# Redesigning a nanobody against a gammaproteobacterial glutaredoxin

The starting design was a 118-residue nanobody (VHH), modelled against a glutaredoxin family protein from Gammaproteobacteria.

Target sequence: MSLQFSLYTRSRCGLCDLLHEDLLSLCRGRDVQVVSIDIDRDPALVQRYGLRVPVLVCEGRVICEGRLDREAVRAVLDRAAGRAEVN

Starting nanobody: QVQLVESGGGLVQPGGSLRLSCAASGFSLSSSRVNWYRQVPGQGLEWVTSIYTGYPPEYADSVKGRFTVSRDNPKSTVSLQMNSLKPEDTGVYYCMAISHSYGGVPHWGQGTQVTVSS

In silico complex, binder last:
Amino acid sequence: MSLQFSLYTRSRCGLCDLLHEDLLSLCRGRDVQVVSIDIDRDPALVQRYGLRVPVLVCEGRVICEGRLDREAVRAVLDRAAGRAEVN
Amino acid sequence: QVQLVESGGGLVQPGGSLRLSCAASGFSLSSSRVNWYRQVPGQGLEWVTSIYTGYPPEYADSVKGRFTVSRDNPKSTVSLQMNSLKPEDTGVYYCMAISHSYGGVPHWGQGTQVTVSS
């Protein structure tokens, strides 16, 4: 089953755009999905993430906030690749 | 003291128009993001539109083409022009502003009632 990253973001946000671009670059060639979630479309998400965006979540855990943590993301990607080999 | 006040709500027949206003005091809307939400009976809050200076407005699909959001920075107001109103547009409309001056904390108005009924 494909790994999914959820990126809590908002439009017209420079930090959000930078994290998204860096994440896509790091995930290039990997069997993963990156789903962007615009928090402004859901007031509950504004309350939860509004002061924190961008927030990167995978498998129910926050991987990083604000700026991409390349090592944390690589660890998640490598773990998922190992799972796929064990099938 | 940061304050947002909505106005312009009322009762209107289907197909009619209303113009809502969101007036800010204690901070500038010129660098703020302003969202409109509505509380529809029997449902949670739903996003209607967003406006941020220097960028095109964004609209929910359900209101696109019927609603127009605009800002008047000298008056520190944001307006929501609602045309071709339908009964499903009935609800309490809230504006919410996010201002960098207050650390990005959302500030909400108290809401204005819109009722679309024959």

Residues are numbered sequentially along each chain, not by an antibody scheme. The nanobody sat across the target's R10–R12 loop and the helical stretch from D40 to V46. In CDR1, R33 formed a salt bridge with target D40 and hydrogen-bonded to S11, but lay against the like-charged R10. CDR2 residues Y52 and Y55 rested on target R12, while CDR3 reached V46 and L51. Framework residues Y37, L45 and W108 met target P43, and W47 covered R41.

All structures and binding outcomes here are predictions from modelled interfaces, and none was measured. At each step, a script mutated the best design so far, called the reference.

## 1. S32->A/Y52->E/Y102->L/G103->P

S32->A/Y52->E/Y102->L/G103->P was predicted to be advantageous and became the reference. In CDR2, Y52 had only leaned on target R12; E52 kept that contact and added a salt bridge with it and a hydrogen bond to S11. The other new residues made no steady contact. The pose shifted, moving binder R33 off target R10 and into a salt bridge with D38. Better charge matching plausibly helped, although no mutation was isolated.

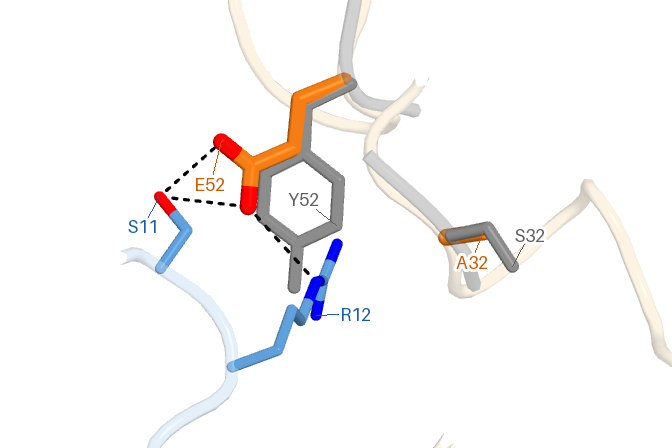
Y52->E and S32->A near target S11 and R12, with the old binder laid onto the new pose (old side chains gray, new ones orange, target residues blue). The close-ups each come from a single predicted structure, whose polar contacts are dashed; the discussion ignores those that don't recur across predictions.

## 2. S99->E

S99->E, in CDR3, was predicted to be tolerated, leaving the reference unchanged. The serine had no steady partner, and the glutamate only grazed target R12. Binder S101 and L102 gained backbone hydrogen bonds with target R12, G14 and L15, but the contacts do not explain why these brought no benefit.

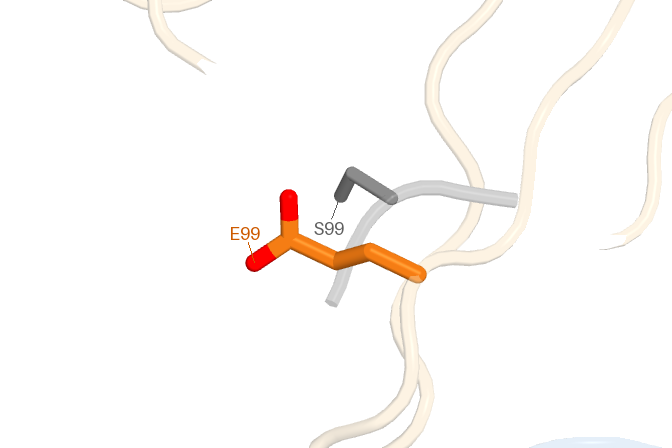
S99->E, with no target residue near enough to be drawn.

## 3. T53->S

With T53->S in CDR2, predicted binding was about the same, and the threonine was kept. Removing its methyl group ended a marginal contact with target R12 that apparently contributed little.

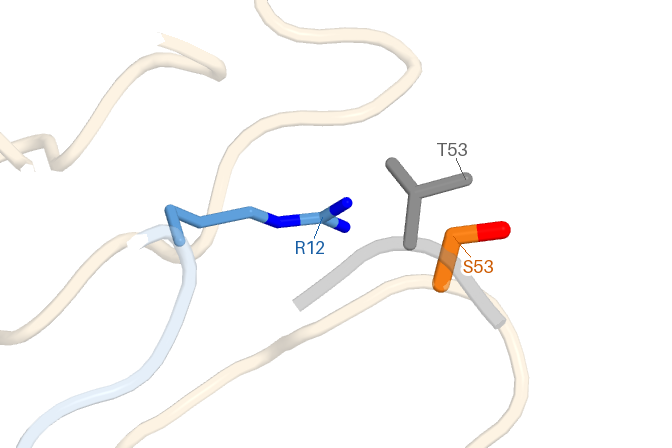
T53->S beside target R12.

## 4. I98->V

I98->V gave a predicted gain and was carried forward. In CDR3, the isoleucine had lain against target R10, whereas valine reached R12 as well. Binder P106 also settled against target R10 and L51, and W47 against P43. The shorter side chain probably let the loop fit more closely against the arginines.

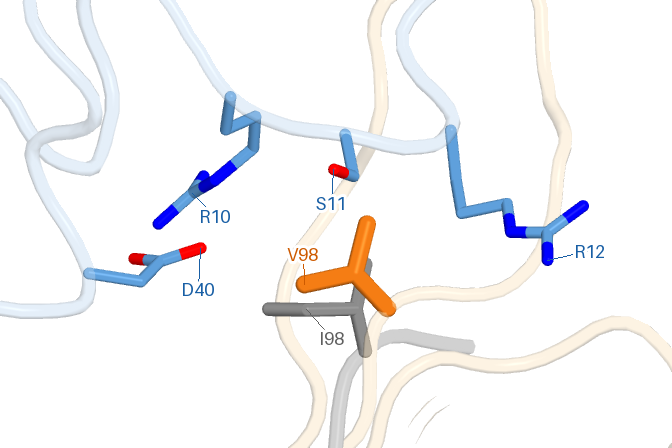
I98->V among target R10, S11, R12 and D40.

## 5. S31->D/N35->D/G104->W/P106->W

S31->D/N35->D/G104->W/P106->W was predicted to be severely damaging, and no reliable pose emerged. In the reference, the backbones of S31 and G104 hydrogen-bonded to target R12 and R10, respectively, and P106 lay on R10 and L51. The tryptophans may have crowded CDR3, while D35 would have placed an acid near target D40.

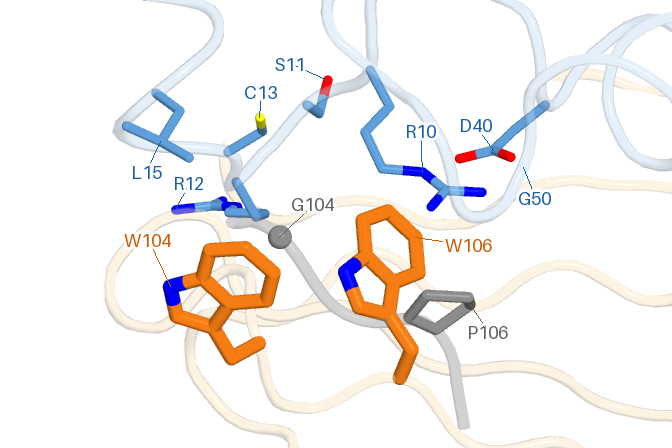
P106->W and G104->W laid onto the earlier pose, near target R10, C13, L15 and G50.

## 6. E52->W/V98->I/S101->T/G104->A

E52->W/V98->I/S101->T/G104->A was expected to be a much weaker binder and could not be placed with confidence. Tryptophan could not reproduce the salt bridge from E52 to target R12, and I98 reversed step 4. S101 had no steady partner, while G104 had bonded to R10 through its backbone. The share of each mutation remained unknown.

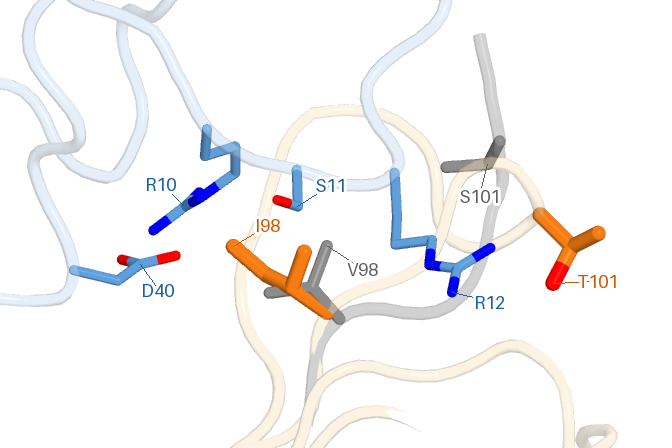
V98->I and S101->T laid onto the earlier pose, near target R10, S11, R12 and D40.

## 7. E52->S/T53->I/S99->D/S101->A

A large predicted loss followed E52->S/T53->I/S99->D/S101->A, with no dependable pose. T53 and S99 had only brushed target R12, and S101 had no steady contact. The likeliest cause was therefore S52, which was short and lacked the charge to pair with R12.

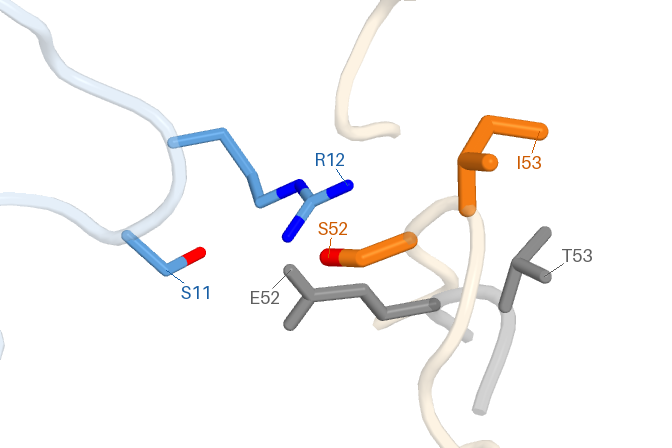
E52->S and T53->I near target S11 and R12.

## 8. R33->G

R33->G alone was predicted to be severely damaging. The arginine had formed a salt bridge with target D38, and without it the model found no convincing arrangement. This suggested that its long, positive side chain anchored CDR1 to the target's acidic patch, though glycine may also have loosened the loop.

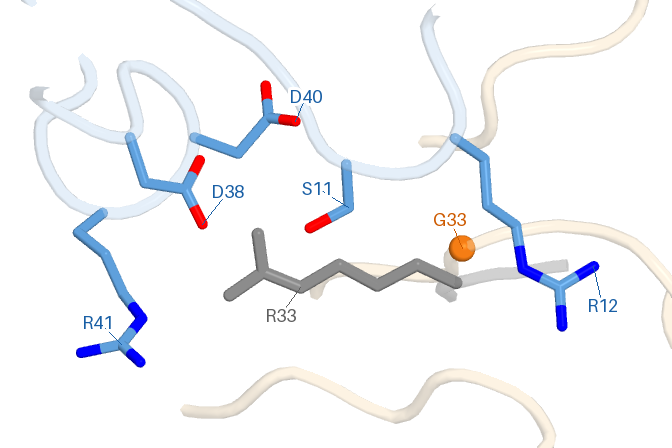
R33->G near target S11, R12, D38, D40 and R41.

## 9. H100->E/P106->Q

H100->E/P106->Q, both in CDR3, was expected to be a stronger binder and became the reference. Q106 exchanged the proline's packing on target R10 and L51 for a hydrogen bond to R10. E100 lay against R12 as the histidine had, now with a complementary charge. Binder R33 gained a salt bridge with target D40, while W47 left P43. Either mutation, or both, could have been responsible.

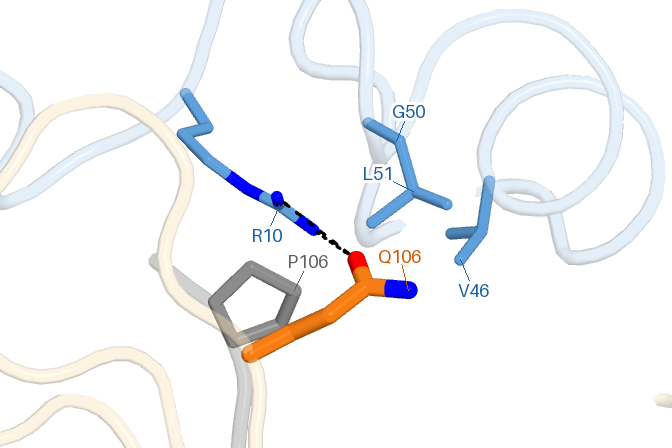
P106->Q with target R10, V46, G50 and L51.

## 10. S31->N/R33->Y/E52->L/P103->D

S31->N/R33->Y/E52->L/P103->D brought a large predicted loss and no trustworthy pose. S31 and P103 had made little or no contact. The probable cause was the removal of the charges on R33, which had paired with target D38 and D40, and on E52, which had paired with R12.

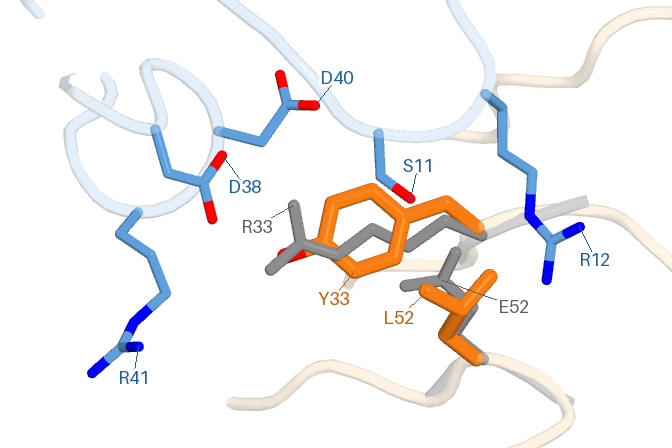
R33->Y and E52->L laid onto the earlier pose, near target S11, R12, D38 and D40.

## 11. S31->K/E58->T/M96->G/P103->A

S31->K/E58->T/M96->G/P103->A was predicted to be highly damaging. In CDR2, T58 lost the glutamate's salt bridge with target R41, and in CDR3, G96 gave up the methionine's light contacts with R10, D40 and V46. Contacts at positions 31 and 103 were unchanged. The pose shifted, separating binder R33 from target D40 and Q106 from R10, so the cost was probably spread across the interface.

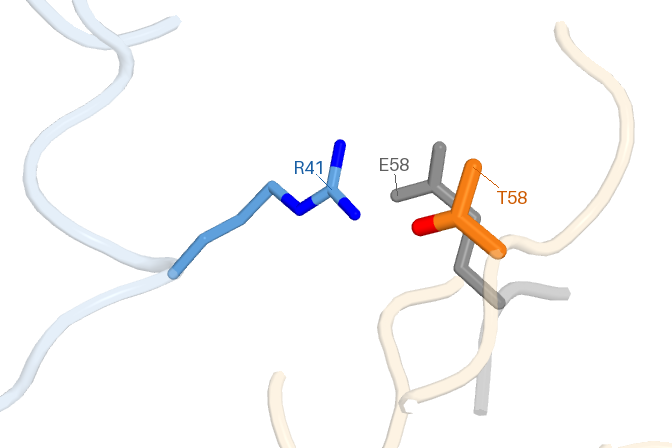
E58->T beside target R41.

## 12. E52->Q

E52->Q was expected to be a far weaker binder. Glutamine still hydrogen-bonded to target S11 and lay against R12, but formed no salt bridge. New contacts from binder R33 and N35 to target S11 and D40 did not compensate. Because the side chains are nearly identical in shape, this was the clearest evidence that the negative charge itself mattered.

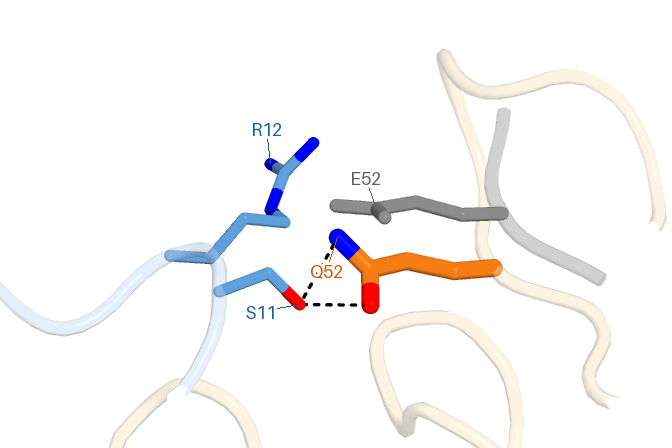
E52->Q with target S11 and R12.

## 13. E58->D/G104->K

E58->D/G104->K was predicted to be tolerated but was not adopted. The shorter acid preserved the salt bridge with target R41, and K104 just reached L51, where glycine had no steady contact. Position 58 thus seemed to accept either acid, and position 104 did not require glycine.

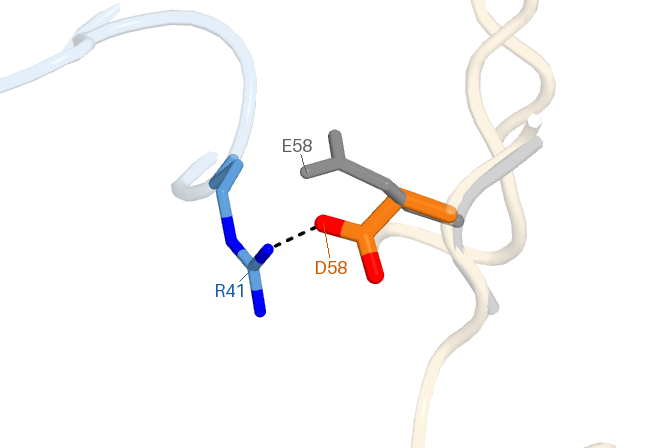
E58->D beside target R41.

## 14. R33->Y/G104->L

For R33->Y/G104->L, the predicted loss was large and the pose unresolved. Tyrosine could not replace the arginine's ionic pairing with target D38 and D40. Since G104 had no steady partner and had just accepted lysine, Y33 was the more likely cause.

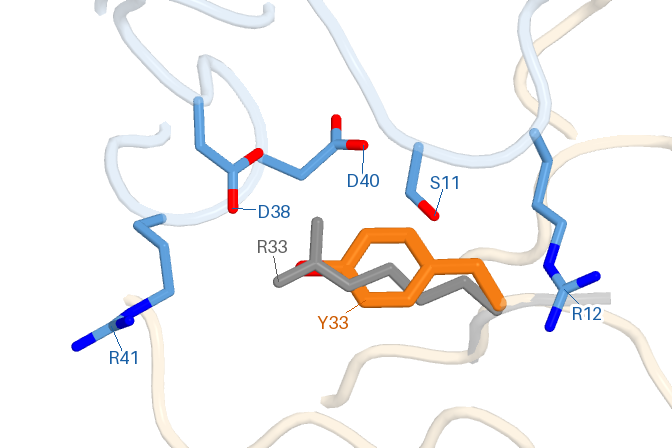
R33->Y laid onto the earlier pose, near target S11, R12, D38, D40 and R41.

## 15. S31->N/R33->S/T53->Y/V98->S

S31->N/R33->S/T53->Y/V98->S was predicted to be strongly damaging. S33 lost the salt bridges with target D38 and D40. N31 gained a backbone hydrogen bond to R12 as Y53 lost one, and S98 still lay on R10. With the other changes roughly balanced, the missing arginine again offered the simplest explanation.

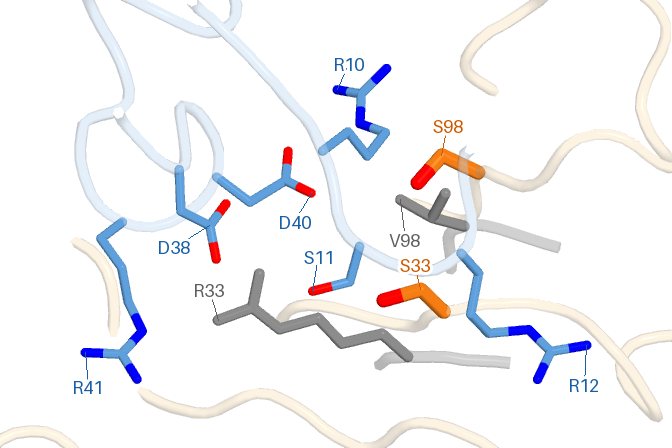
V98->S and R33->S near target R10, R12, D38 and D40.

## 16. V98->T/E100->L/P103->W/Q106->I

V98->T/E100->L/P103->W/Q106->I, all in CDR3, was expected to be a much weaker binder. T98 loosened the packing on target R10, I106 touched R10 without the former hydrogen bond, and L100 met R12 without a charge. Binder R33 also lost its salt bridge with D40. W103 gained contact with target L15 and S101 made backbone bonds, but these apparently could not offset the lost polar pairings.

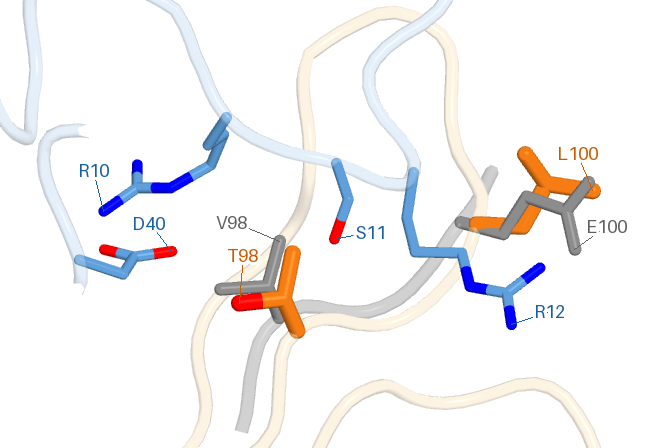
V98->T and E100->L near target R10, S11, R12 and D40.

## 17. S50->A/V98->L/S99->M/G104->D

S50->A/V98->L/S99->M/G104->D produced a large predicted loss. In a shifted pose, L98 left target R10 for D40 and V46, and D104 met G50 and L51; A50 and M99 had no steady partners. Binder Q106 moved from R10 toward P43 and V46, E100 left R12, and R33 lost its salt bridge with D40. The larger leucine may have displaced CDR3 from the basic loop, though it was not tested alone.

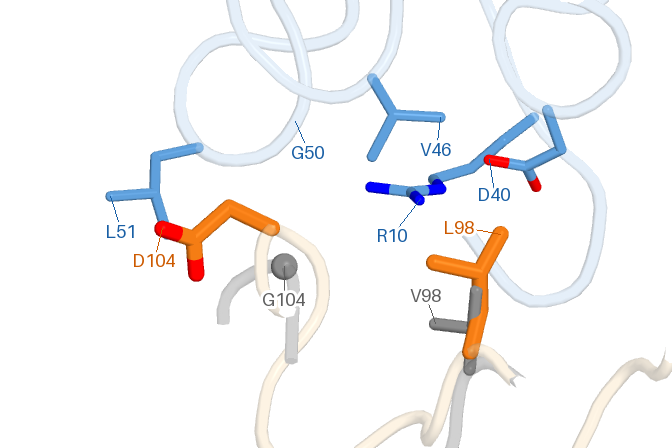
V98->L and G104->D near target R10, D40, V46, G50 and L51, with the old binder laid onto the new pose.

## 18. T53->E/S99->E/S101->G/V105->P

T53->E/S99->E/S101->G/V105->P was predicted to be advantageous and became the reference. Unlike the serine it replaced, G101 made backbone hydrogen bonds with target R12 and G14. Binder L102 lay on G14 and bonded to the L15 backbone, and M96 met V46. E53 kept the backbone bond to R12, E99 still only skimmed it, and P105 had no steady contact; E52 no longer packed against R12.

Similar backbone bonds had brought no gain in step 2, so they were probably not the whole explanation. Glycine and proline may have favored this loop shape, and the added acids may have complemented R12.

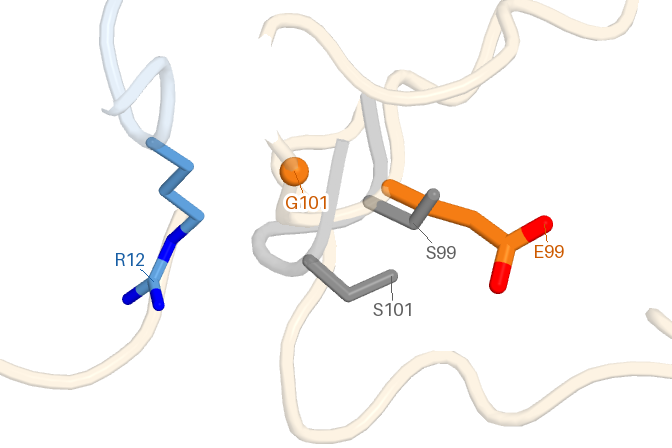
S101->G and S99->E near target R12.

## 19. R33->Y/V98->I/E100->H/Q106->P

R33->Y/V98->I/E100->H/Q106->P was predicted to be severely damaging and yielded no credible pose. It removed the arginine paired with target D38 and D40, the acid at position 100 that now formed a salt bridge with R12, and the glutamine bonded to R10. It also restored the bulkier isoleucine at position 98. These changes probably compounded one another.

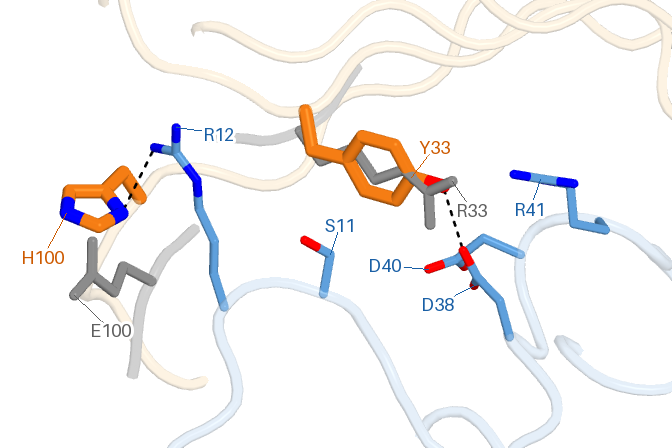
R33->Y and E100->H near target S11, R12, D38, D40 and R41.

## What the target favors

The best design came from step 18 and carried the mutations of steps 1, 4, 9 and 18. It had a confidently modelled interface and was expected to be a far stronger binder than the start.

Final nanobody: QVQLVESGGGLVQPGGSLRLSCAASGFSLSSARVNWYRQVPGQGLEWVTSIEEGYPPEYADSVKGRFTVSRDNPKSTVSLQMNSLKPEDTGVYYCMAVEEGLPGPQHWGQGTQVTVSS

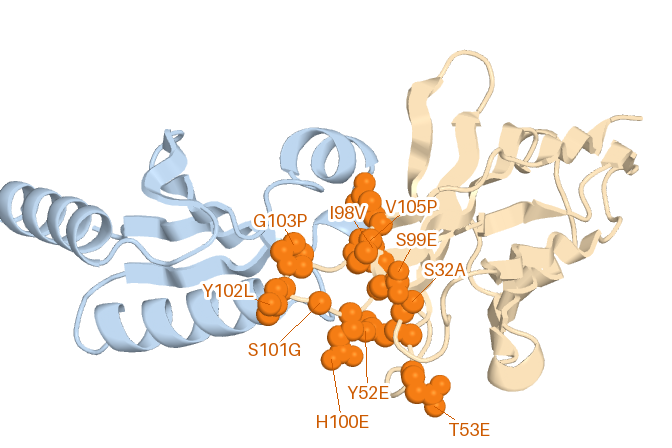
The final complex, with the target pale blue, the binder pale orange and side chains that differ from the start as orange spheres.

Above all, the predictions favor matched charges. Binder position 33 should offer arginine to target D38 and D40, and position 52 glutamate to R12 and S11; single mutations supported both. Evidence from combined mutations also favors glutamate at 100 for target R12, either acid at 58 for R41, and glutamine at 106 for R10.

Around these, the models favor a close fit: compact valine at 98 against target R10, methionine at 96 against V46, and framework Y37, L45 and W47 over P43 and R41. At the CDR3 tip, G101 and L102 offer backbone hydrogen bonds to target R12, G14 and L15, while P103 rests on C13 and V53.

The predictions argue against removing the charge at 33 or 52, even by a change as conservative as glutamine for glutamate, and against enlarging residue 98. Extra hydrophobic contact did not rescue variants that had lost polar pairings with the target's R10–R12 loop.